User: Which surface of the target, a DUF1491 domain-containing protein from Aquisalinus, does this nanobody cover?

Target: MIRIKTAIFVDAWRRRCQQGGAFATVLRRGDGDAGMVAVRVYQRGEPMRVWMETRDINGERAWRDLTRGGASEQEADRLLEREVSFDPDLWIVEVEDREGRPFLQEKLLDDGEM

Starting nanobody: QVQLVESGGGLVQAGGSLRLSCAASGATFISIAMTWFRQAPGKEREFVAAVNYVVDYTTYLPSVKGRFTISRDNAKNTVYLQMSSLKPEDTAVYYCGGLFSEDPGGTLLRRYWGQGTQVTVSS

A model of the two together, with the target as the first chain:
Amino acid sequence: MIRIKTAIFVDAWRRRCQQGGAFATVLRRGDGDAGMVAVRVYQRGEPMRVWMETRDINGERAWRDLTRGGASEQEADRLLEREVSFDPDLWIVEVEDREGRPFLQEKLLDDGEM
Amino acid sequence: QVQLVESGGGLVQAGGSLRLSCAASGATFISIAMTWFRQAPGKEREFVAAVNYVVDYTTYLPSVKGRFTISRDNAKNTVYLQMSSLKPEDTAVYYCGGLFSEDPGGTLLRRYWGQGTQVTVSS
Repeated sequence: MIRIKTAIFVDAWRRRCQQGGAFATVLRRGDGDAGMVAVRVYQRGEPMRVWMETRDINGERAWRDLTRGGASEQEADRLLEREVSFDPDLWIVEVEDREGRPFLQEKLLDDGEM
Repeated sequence: QVQLVESGGGLVQAGGSLRLSCAASGATFISIAMTWFRQAPGKEREFVAAVNYVVDYTTYLPSVKGRFTISRDNAKNTVYLQMSSLKPEDTAVYYCGGLFSEDPGGTLLRRYWGQGTQVTVSS
């Protein structure tokens, strides 16, 4: 299975956000070829959500909810600081969207996880 | 602490130009992004333009693309919004927003806003 370079994936994701009327920001550059991605989702008046790249049972890209349904900005910062300490190649990106969409095309693992 | 100070607003005739400035001062925080927003009376705040320092890109509201240009002068810690071909519908208070990190890893985020500067475009 061929994996798209992470820098290309992030650029495509940014453009998809813009096309959907959302505001995307790259917060931290990770490894451009193979870095994993964390996506912060900001919706005004709602808790932050953070989707962490992982793999499903079939080995396909999937996203798990690191914030388990939502977190304050400070909690999201702390969770991601910890992830970076384990994986310095991690990309961190953020989308602000009035509907709280992450603009991710792969499976989002259920908030009941988990 | 970072302080953002906006300047350059004013009254201009339609078709005219203005250059807004946003000067950042304060501690040795790492710049992640600088953003311009605007808000007209009775309307929601609207994104206008942003520059991203992490991967060096700019983004524009479609209705201003080609008329407005965001740029930066790192030596002065200043971001500019050059506005050309101004229209009455560009009338608003323009706010500078800044996103900074206290750490090199980009995880301890600080968000700051300027006071806003009024832009009025007369027909």

Model: It covers the target's strand from F23 to R28, nearby strands and flanking helices, offering both nonpolar patches and charged side chains. Numbering is sequential along each chain, without an antibody scheme. All structures and binding effects here are computed, and none has been measured.

User: Does the nanobody substitution pair A50L/N52T favour binding or disfavour it?

Model: It is predicted to disfavour it strongly. In CDR2, A50 rests against the target's F23, and N52 hydrogen-bonds to the backbone of target V26. The variant has no reliable placement. Leucine may crowd the site, or threonine may be too short for that bond.

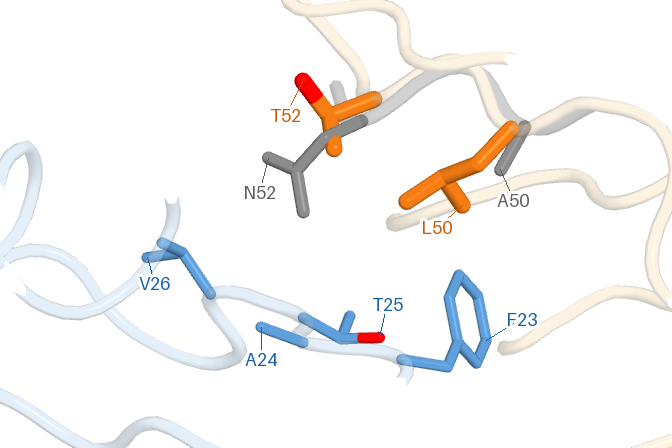
A50L/N52T laid onto the earlier pose near target F23, A24, T25 and V26, with old side chains gray, new ones orange and target residues blue. Throughout, dashed lines are the polar contacts of just the one model drawn; the description keeps to bonds found in a majority of the models.

User: Is I32V/V55A expected to be affinity-enhancing or affinity-reducing?

Model: Expected to be sharply reducing. I32 in CDR1 touches the target's L27, while V55 in CDR2 meets its V26, R29 and W91. Both substitutions trim nonpolar surface, which may explain why no convincing complex emerges.

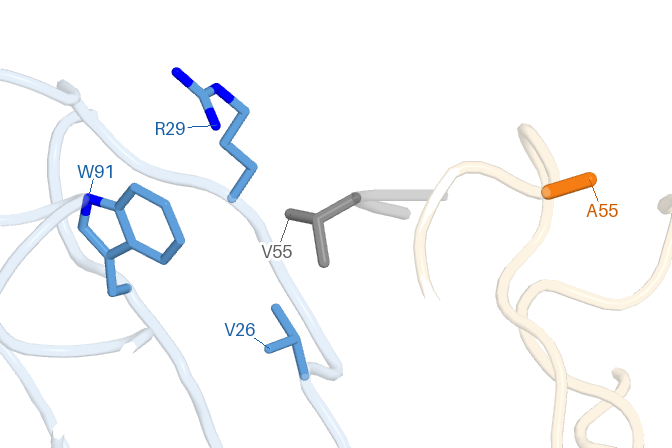
V55A laid onto the earlier pose near target V26, R29 and W91.

User: Is A33V/Y57F harmful or helpful to the complex?

Model: Very harmful, the predictions say. Position 33 in CDR1 only grazes the target either way. Y57 in CDR2 lies against target R14 and V26 and hydrogen-bonds to the backbone of A24 and V26. Phenylalanine keeps only R14, so the missing hydroxyl is a plausible cause, though not an isolated one.

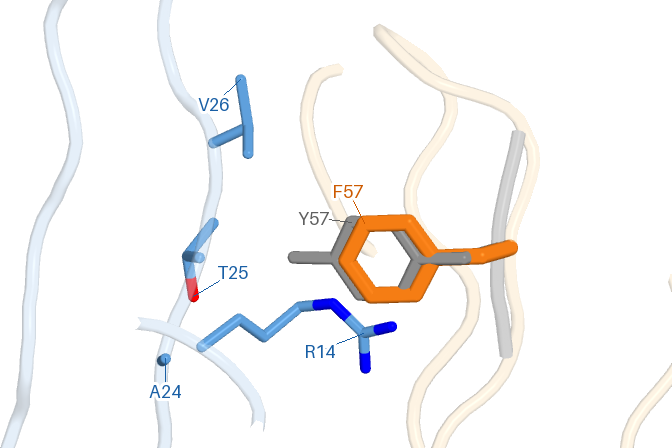
Y57F with target R14, A24, T25 and V26.

User: Does L109F raise, lower or preserve binding?

Model: It raises predicted binding and becomes the running best. L109 in CDR3 merely brushes the target's L27, R40 and D77. Phenylalanine settles against L27 and I92, apparently filling a hydrophobic patch better, and the nanobody's L99 also reaches L27.

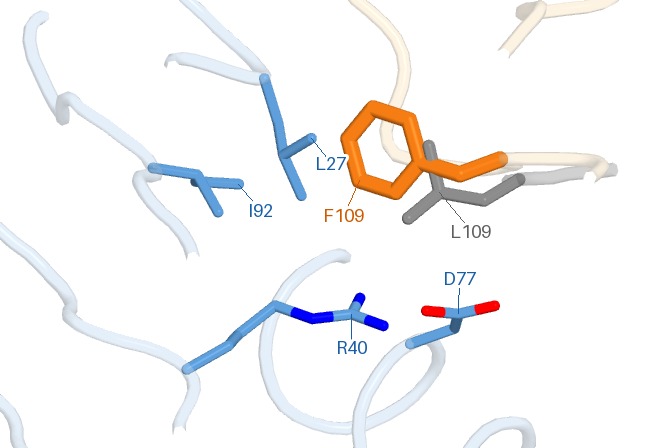
L109F with target L27, R40, D77 and I92.

User: Does V55A alone sacrifice binding strength?

Model: Yes, much predicted strength is sacrificed. Valine touches the target's V26 and W91, whereas alanine holds no lasting contact. The nanobody shifts, finding a salt bridge to target R14 but pulling its T35, F37 and F47 off target F23. This small nonpolar contact seems to steady the whole pose.

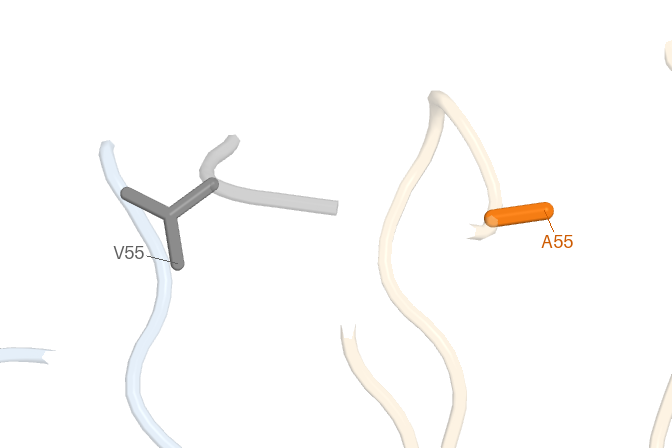
V55A, with the old binder laid onto the new pose and no target residue close enough to draw.

User: Does V54E/G105E favour binding?

Model: It strongly disfavours predicted binding. V54 in CDR2 contacts the target's V26, R28 and R29, but glutamate makes no stable contact, despite those arginines. Position 105 in CDR3 keeps its backbone hydrogen bond to R28. The pose moves and the nanobody's N52 loses its bond to V26, perhaps because position 54 needs nonpolar surface.

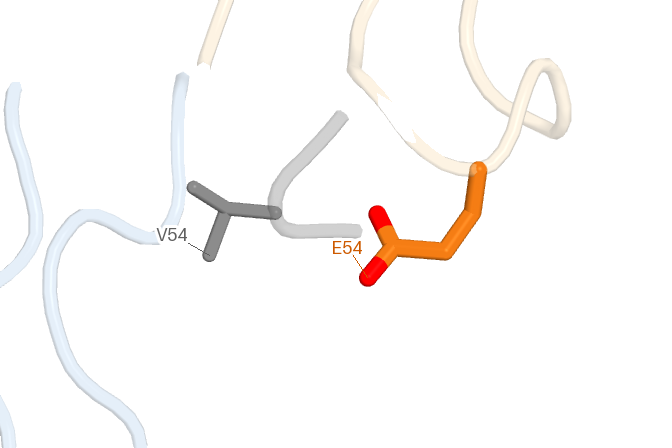
V54E, with the old binder laid onto the new pose and no target residue close enough to draw.

User: Is L99Y/L108K expected to enhance or reduce affinity?

Model: Expected to enhance it, and both CDR3 substitutions join the running best. L99 touches the target's L27; tyrosine spans T25, L27 and E94 and hydrogen-bonds to E94. L108 has no regular partner, while lysine lies against acidic target D77. The nanobody's T107 also gains contact with target L80 and a bond to D77's backbone. Either substitution could contribute.

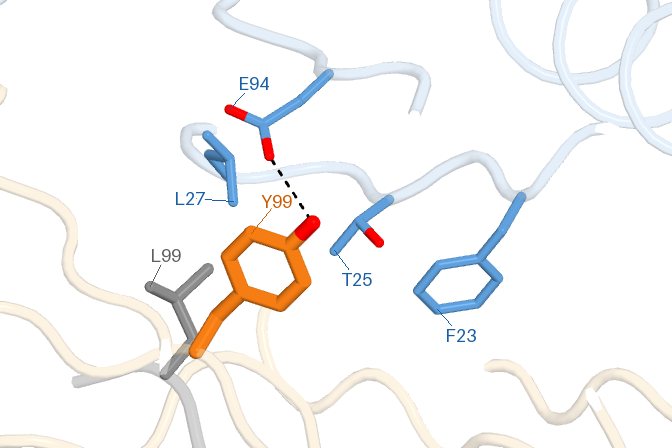
L99Y with target F23, T25, L27 and E94.

User: Does Y57F/F109L help or harm the complex?

Model: It harms the modelled complex badly. Position 57 keeps the target's R14 but loses V26, including the backbone hydrogen bond. Position 109 keeps target L27 but loses I92. The nanobody's T107 also lets go of target D77 and L80.

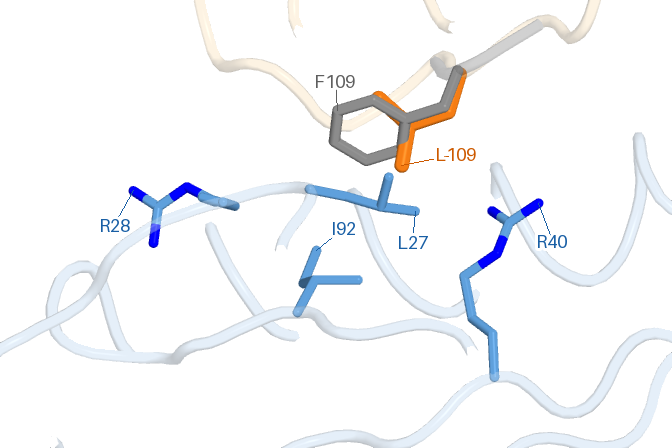
F109L with target L27, R28, R40 and I92.

User: Does F109E raise, lower or preserve binding?

Model: It lowers predicted binding greatly. The ring against the target's L27 and I92 becomes a carboxylate, and the nanobody's position turns uncertain. Burying charge against those nonpolar side chains is probably costly.

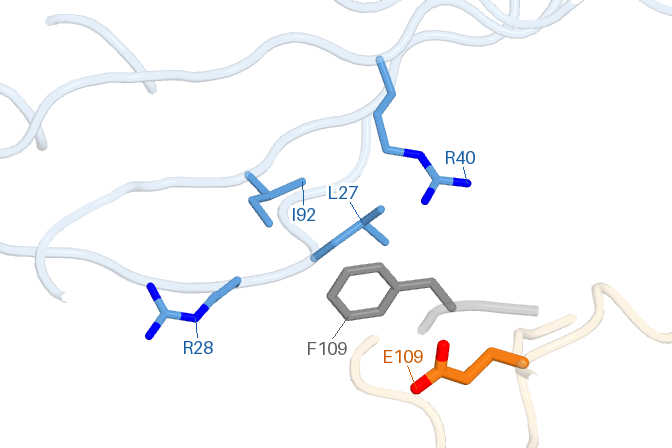
F109E laid onto the earlier pose near target L27, R28, R40 and I92.

User: Does G106S/F109L sacrifice strength?

Model: Yes, a large loss is predicted. G106 in CDR3 skims the target's R28, and serine has no consistent contact. Leucine again misses target I92, and the nanobody's T107 loses its bond to target D77. That fits the earlier preference for F109, though serine could also restrict the loop.

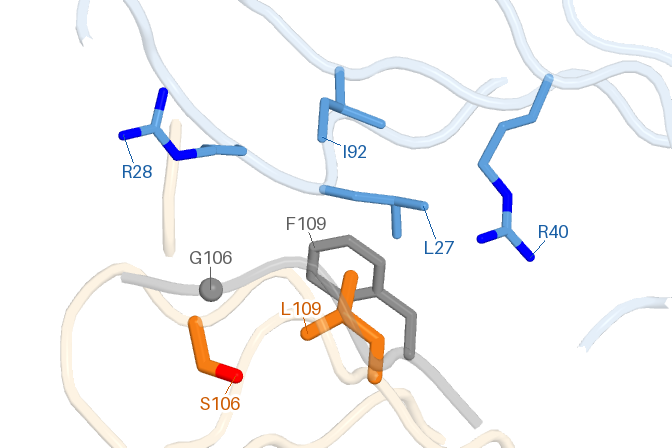
F109L/G106S with target L27, R28, R40 and I92.

User: Does R111N favour binding or disfavour it?

Model: It heavily disfavours it in the predictions. R111 in CDR3 forms salt bridges with the target's E73 and E94 and leans on Y42. With shorter, neutral asparagine, no dependable pose remains. Those attractions seem to outweigh any repulsion from nearby target R40.

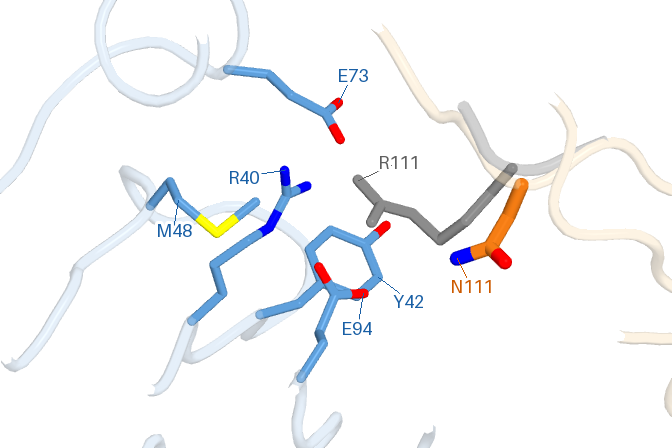
R111N laid onto the earlier pose near target R40, Y42, M48, E73 and E94.

User: Is I32Y/Y99N expected to enhance or reduce affinity?

Model: Expected to reduce it markedly. Both positions still touch the target's L27, but N99 gives up T25 and E94, presumably lacking tyrosine's reach. The nanobody's Y57 also loses target V26. The bulkier Y32 may share responsibility.

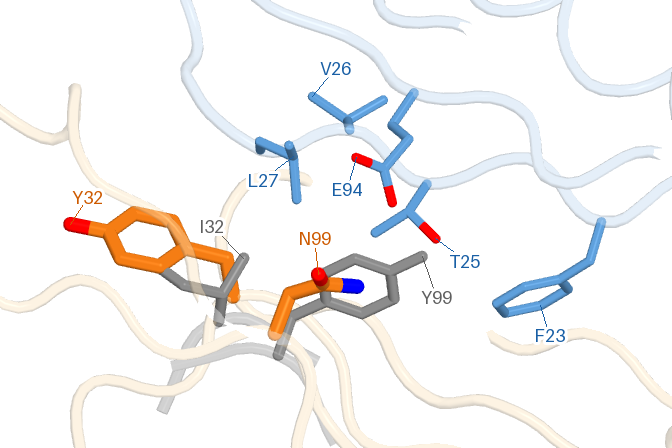
Y99N/I32Y with target F23, T25, V26, L27 and E94.

User: Is G105R harmful or helpful?

Model: Neither; it is predicted to be roughly neutral, and the running best stays. Glycine's backbone hydrogen bond to the target's R28 disappears, and arginine finds no lasting partner. That bond appears dispensable.

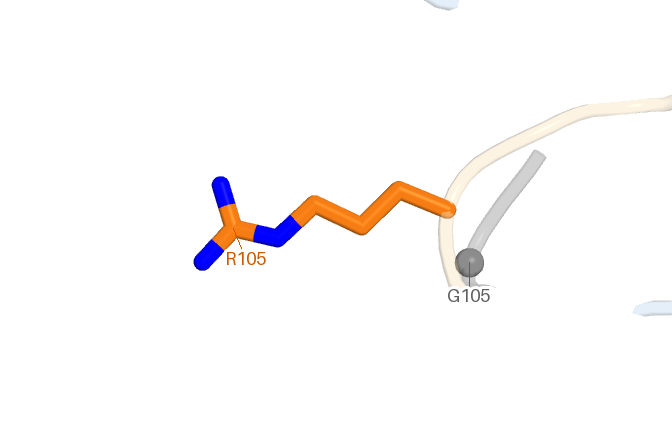
G105R, with no target residue close enough to draw.

User: Does G105E/R111S raise, lower or preserve binding?

Model: It lowers computed binding by a wide margin. E105 retains the backbone bond to the target's R28, but S111 loses E73, E94 and Y42. The nanobody's T107 also leaves target D77, L80 and I92. Given R111N, losing arginine is the likelier cause.

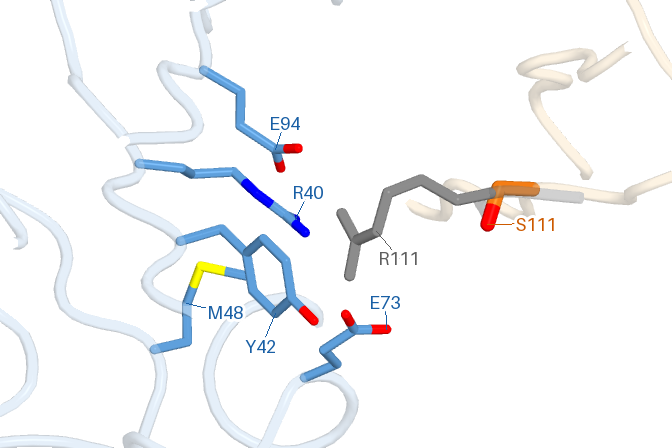
R111S with target R40, Y42, M48, E73 and E94.

User: Does S31V/T35M sacrifice strength?

Model: No, predicted strength improves, and both CDR1 substitutions enter the running best. Position 31 has no steady partner before or after, and position 35 touches the target's F23 in both. Flexible, nonpolar methionine may fit that ring better, but the contacts do not explain the gain or separate the substitutions.

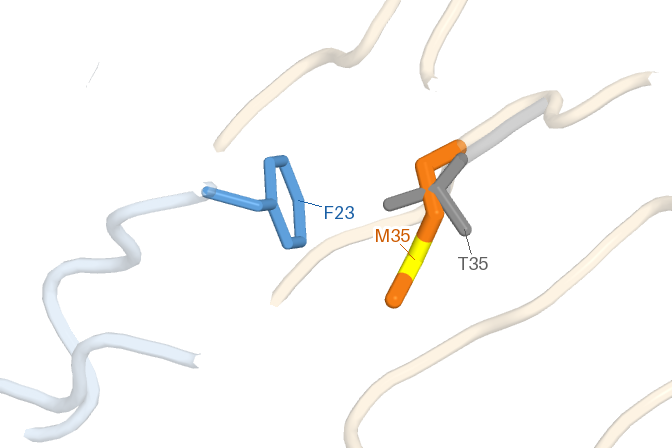
T35M with target F23.

User: Does A50L/F109M favour binding?

Model: It is predicted to disfavour it considerably. L50 adds the target's T25 to the F23 contact, but M109 keeps L27 without I92. The nanobody's T107 loses target L80 and its bonds to the D77 and E81 backbone. Methionine seems a poor stand-in for the ring, though leucine may also contribute.

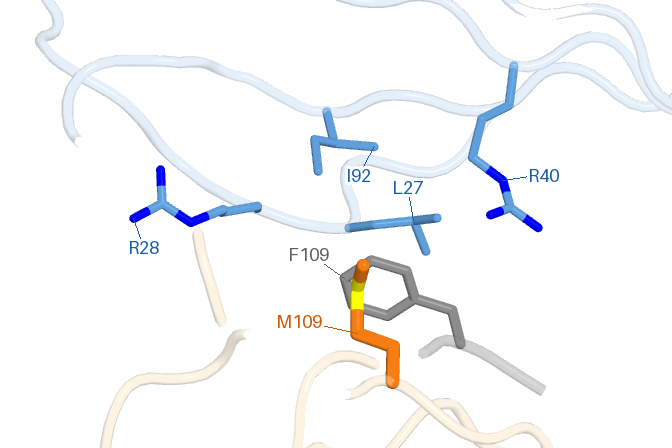
F109M with target L27, R28, R40 and I92.

User: Is R110Y expected to enhance or reduce affinity?

Model: Expected to do neither, so it is not carried forward. R110 in CDR3 has a salt bridge to the target's D77, while tyrosine makes no persistent contact. The nanobody's G105 gains a backbone bond to target R28. Unlike those of R111, this salt bridge looks expendable.

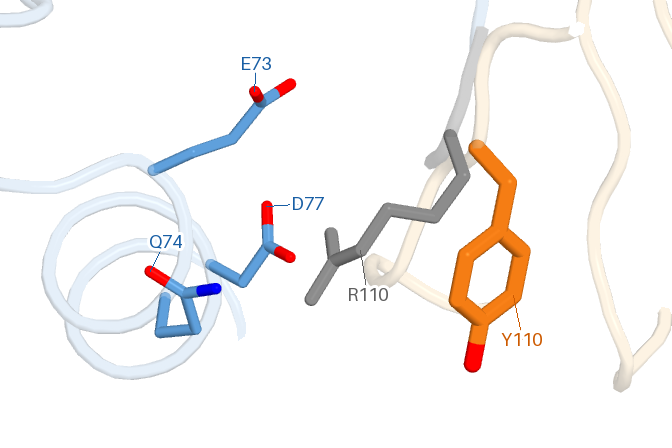
R110Y with target E73, Q74 and D77.

User: Is Y99Q/R111V harmful or helpful?

Model: Very harmful to the modelled complex. Q99 keeps the target's L27 but drops T25 and E94, and V111 loses Y42 and the salt bridges to E73 and E94. Neither position now holds E94, which may contribute to the loss.

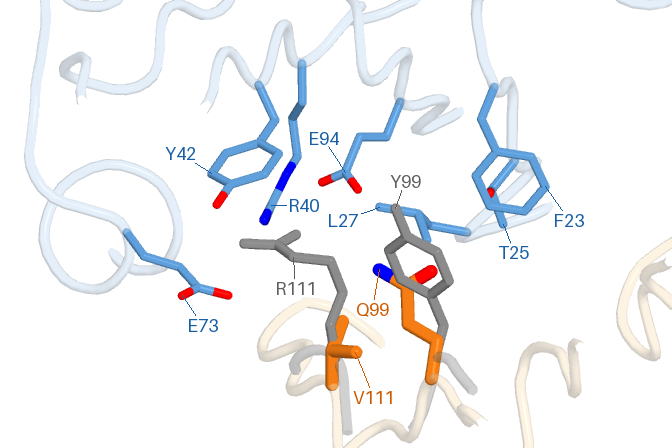
Y99Q/R111V with target F23, T25, L27, R40, Y42, E73 and E94.

User: Does V54Y/Y99W raise, lower or preserve binding?

Model: It lowers predicted binding, though less severely. Y54 keeps the target's R28 and trades R29 for L27. W99 still covers target T25, L27 and E94 but lacks the hydrogen bond to E94. Despite new contacts elsewhere, the nanobody's T107 loses target D77, L80 and E81. Either larger side chain could be responsible.

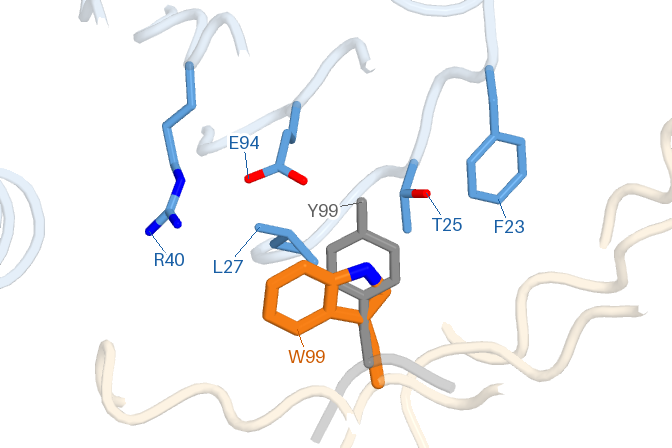
Y99W with target F23, T25, L27, R40 and E94.

User: Which design is best overall, and what does this target want?

Model: The design carrying S31V/T35M/L99Y/L108K/L109F is predicted to bind far better than the start, with a confidently modelled interface.

Final nanobody: QVQLVESGGGLVQAGGSLRLSCAASGATFIVIAMMWFRQAPGKEREFVAAVNYVVDYTTYLPSVKGRFTISRDNAKNTVYLQMSSLKPEDTAVYYCGGYFSEDPGGTKFRRYWGQGTQVTVSS

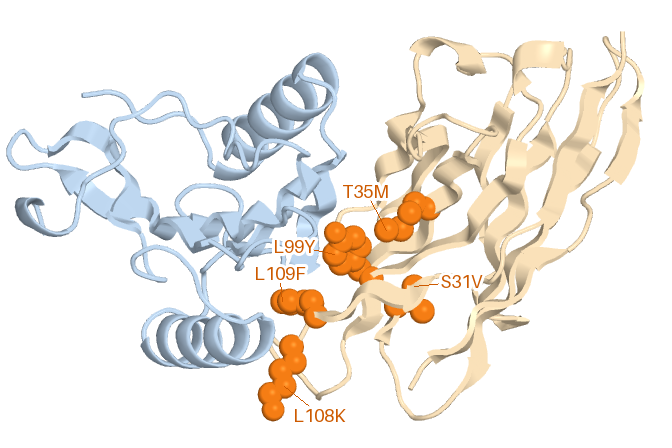
The whole final complex, with the target pale blue, the binder pale orange and side chains that differ from the start as orange spheres.

The predictions favour an aromatic ring at nanobody position 109 against the target's L27 and I92, arginine at 111 between target E73 and E94, and valine at 55 against target V26 and W91. Single substitutions support each of these.

Paired substitutions suggest tyrosine at nanobody position 99, covering target T25 and L27 while bonding to E94, and tyrosine at 57 and asparagine at 52, bonding to the backbone of target V26. The best design also surrounds target F23 with nonpolar M35, F37, F47 and A50, and sets T107 and K108 against the helix bearing target D77.

Nanobody positions 105 and 110 each tolerate the substitution tried there alone. The predictions argue against charge at 109, shrinking 55, replacing R111 with a short neutral side chain and, less certainly, removing the hydroxyl at 57 or 99.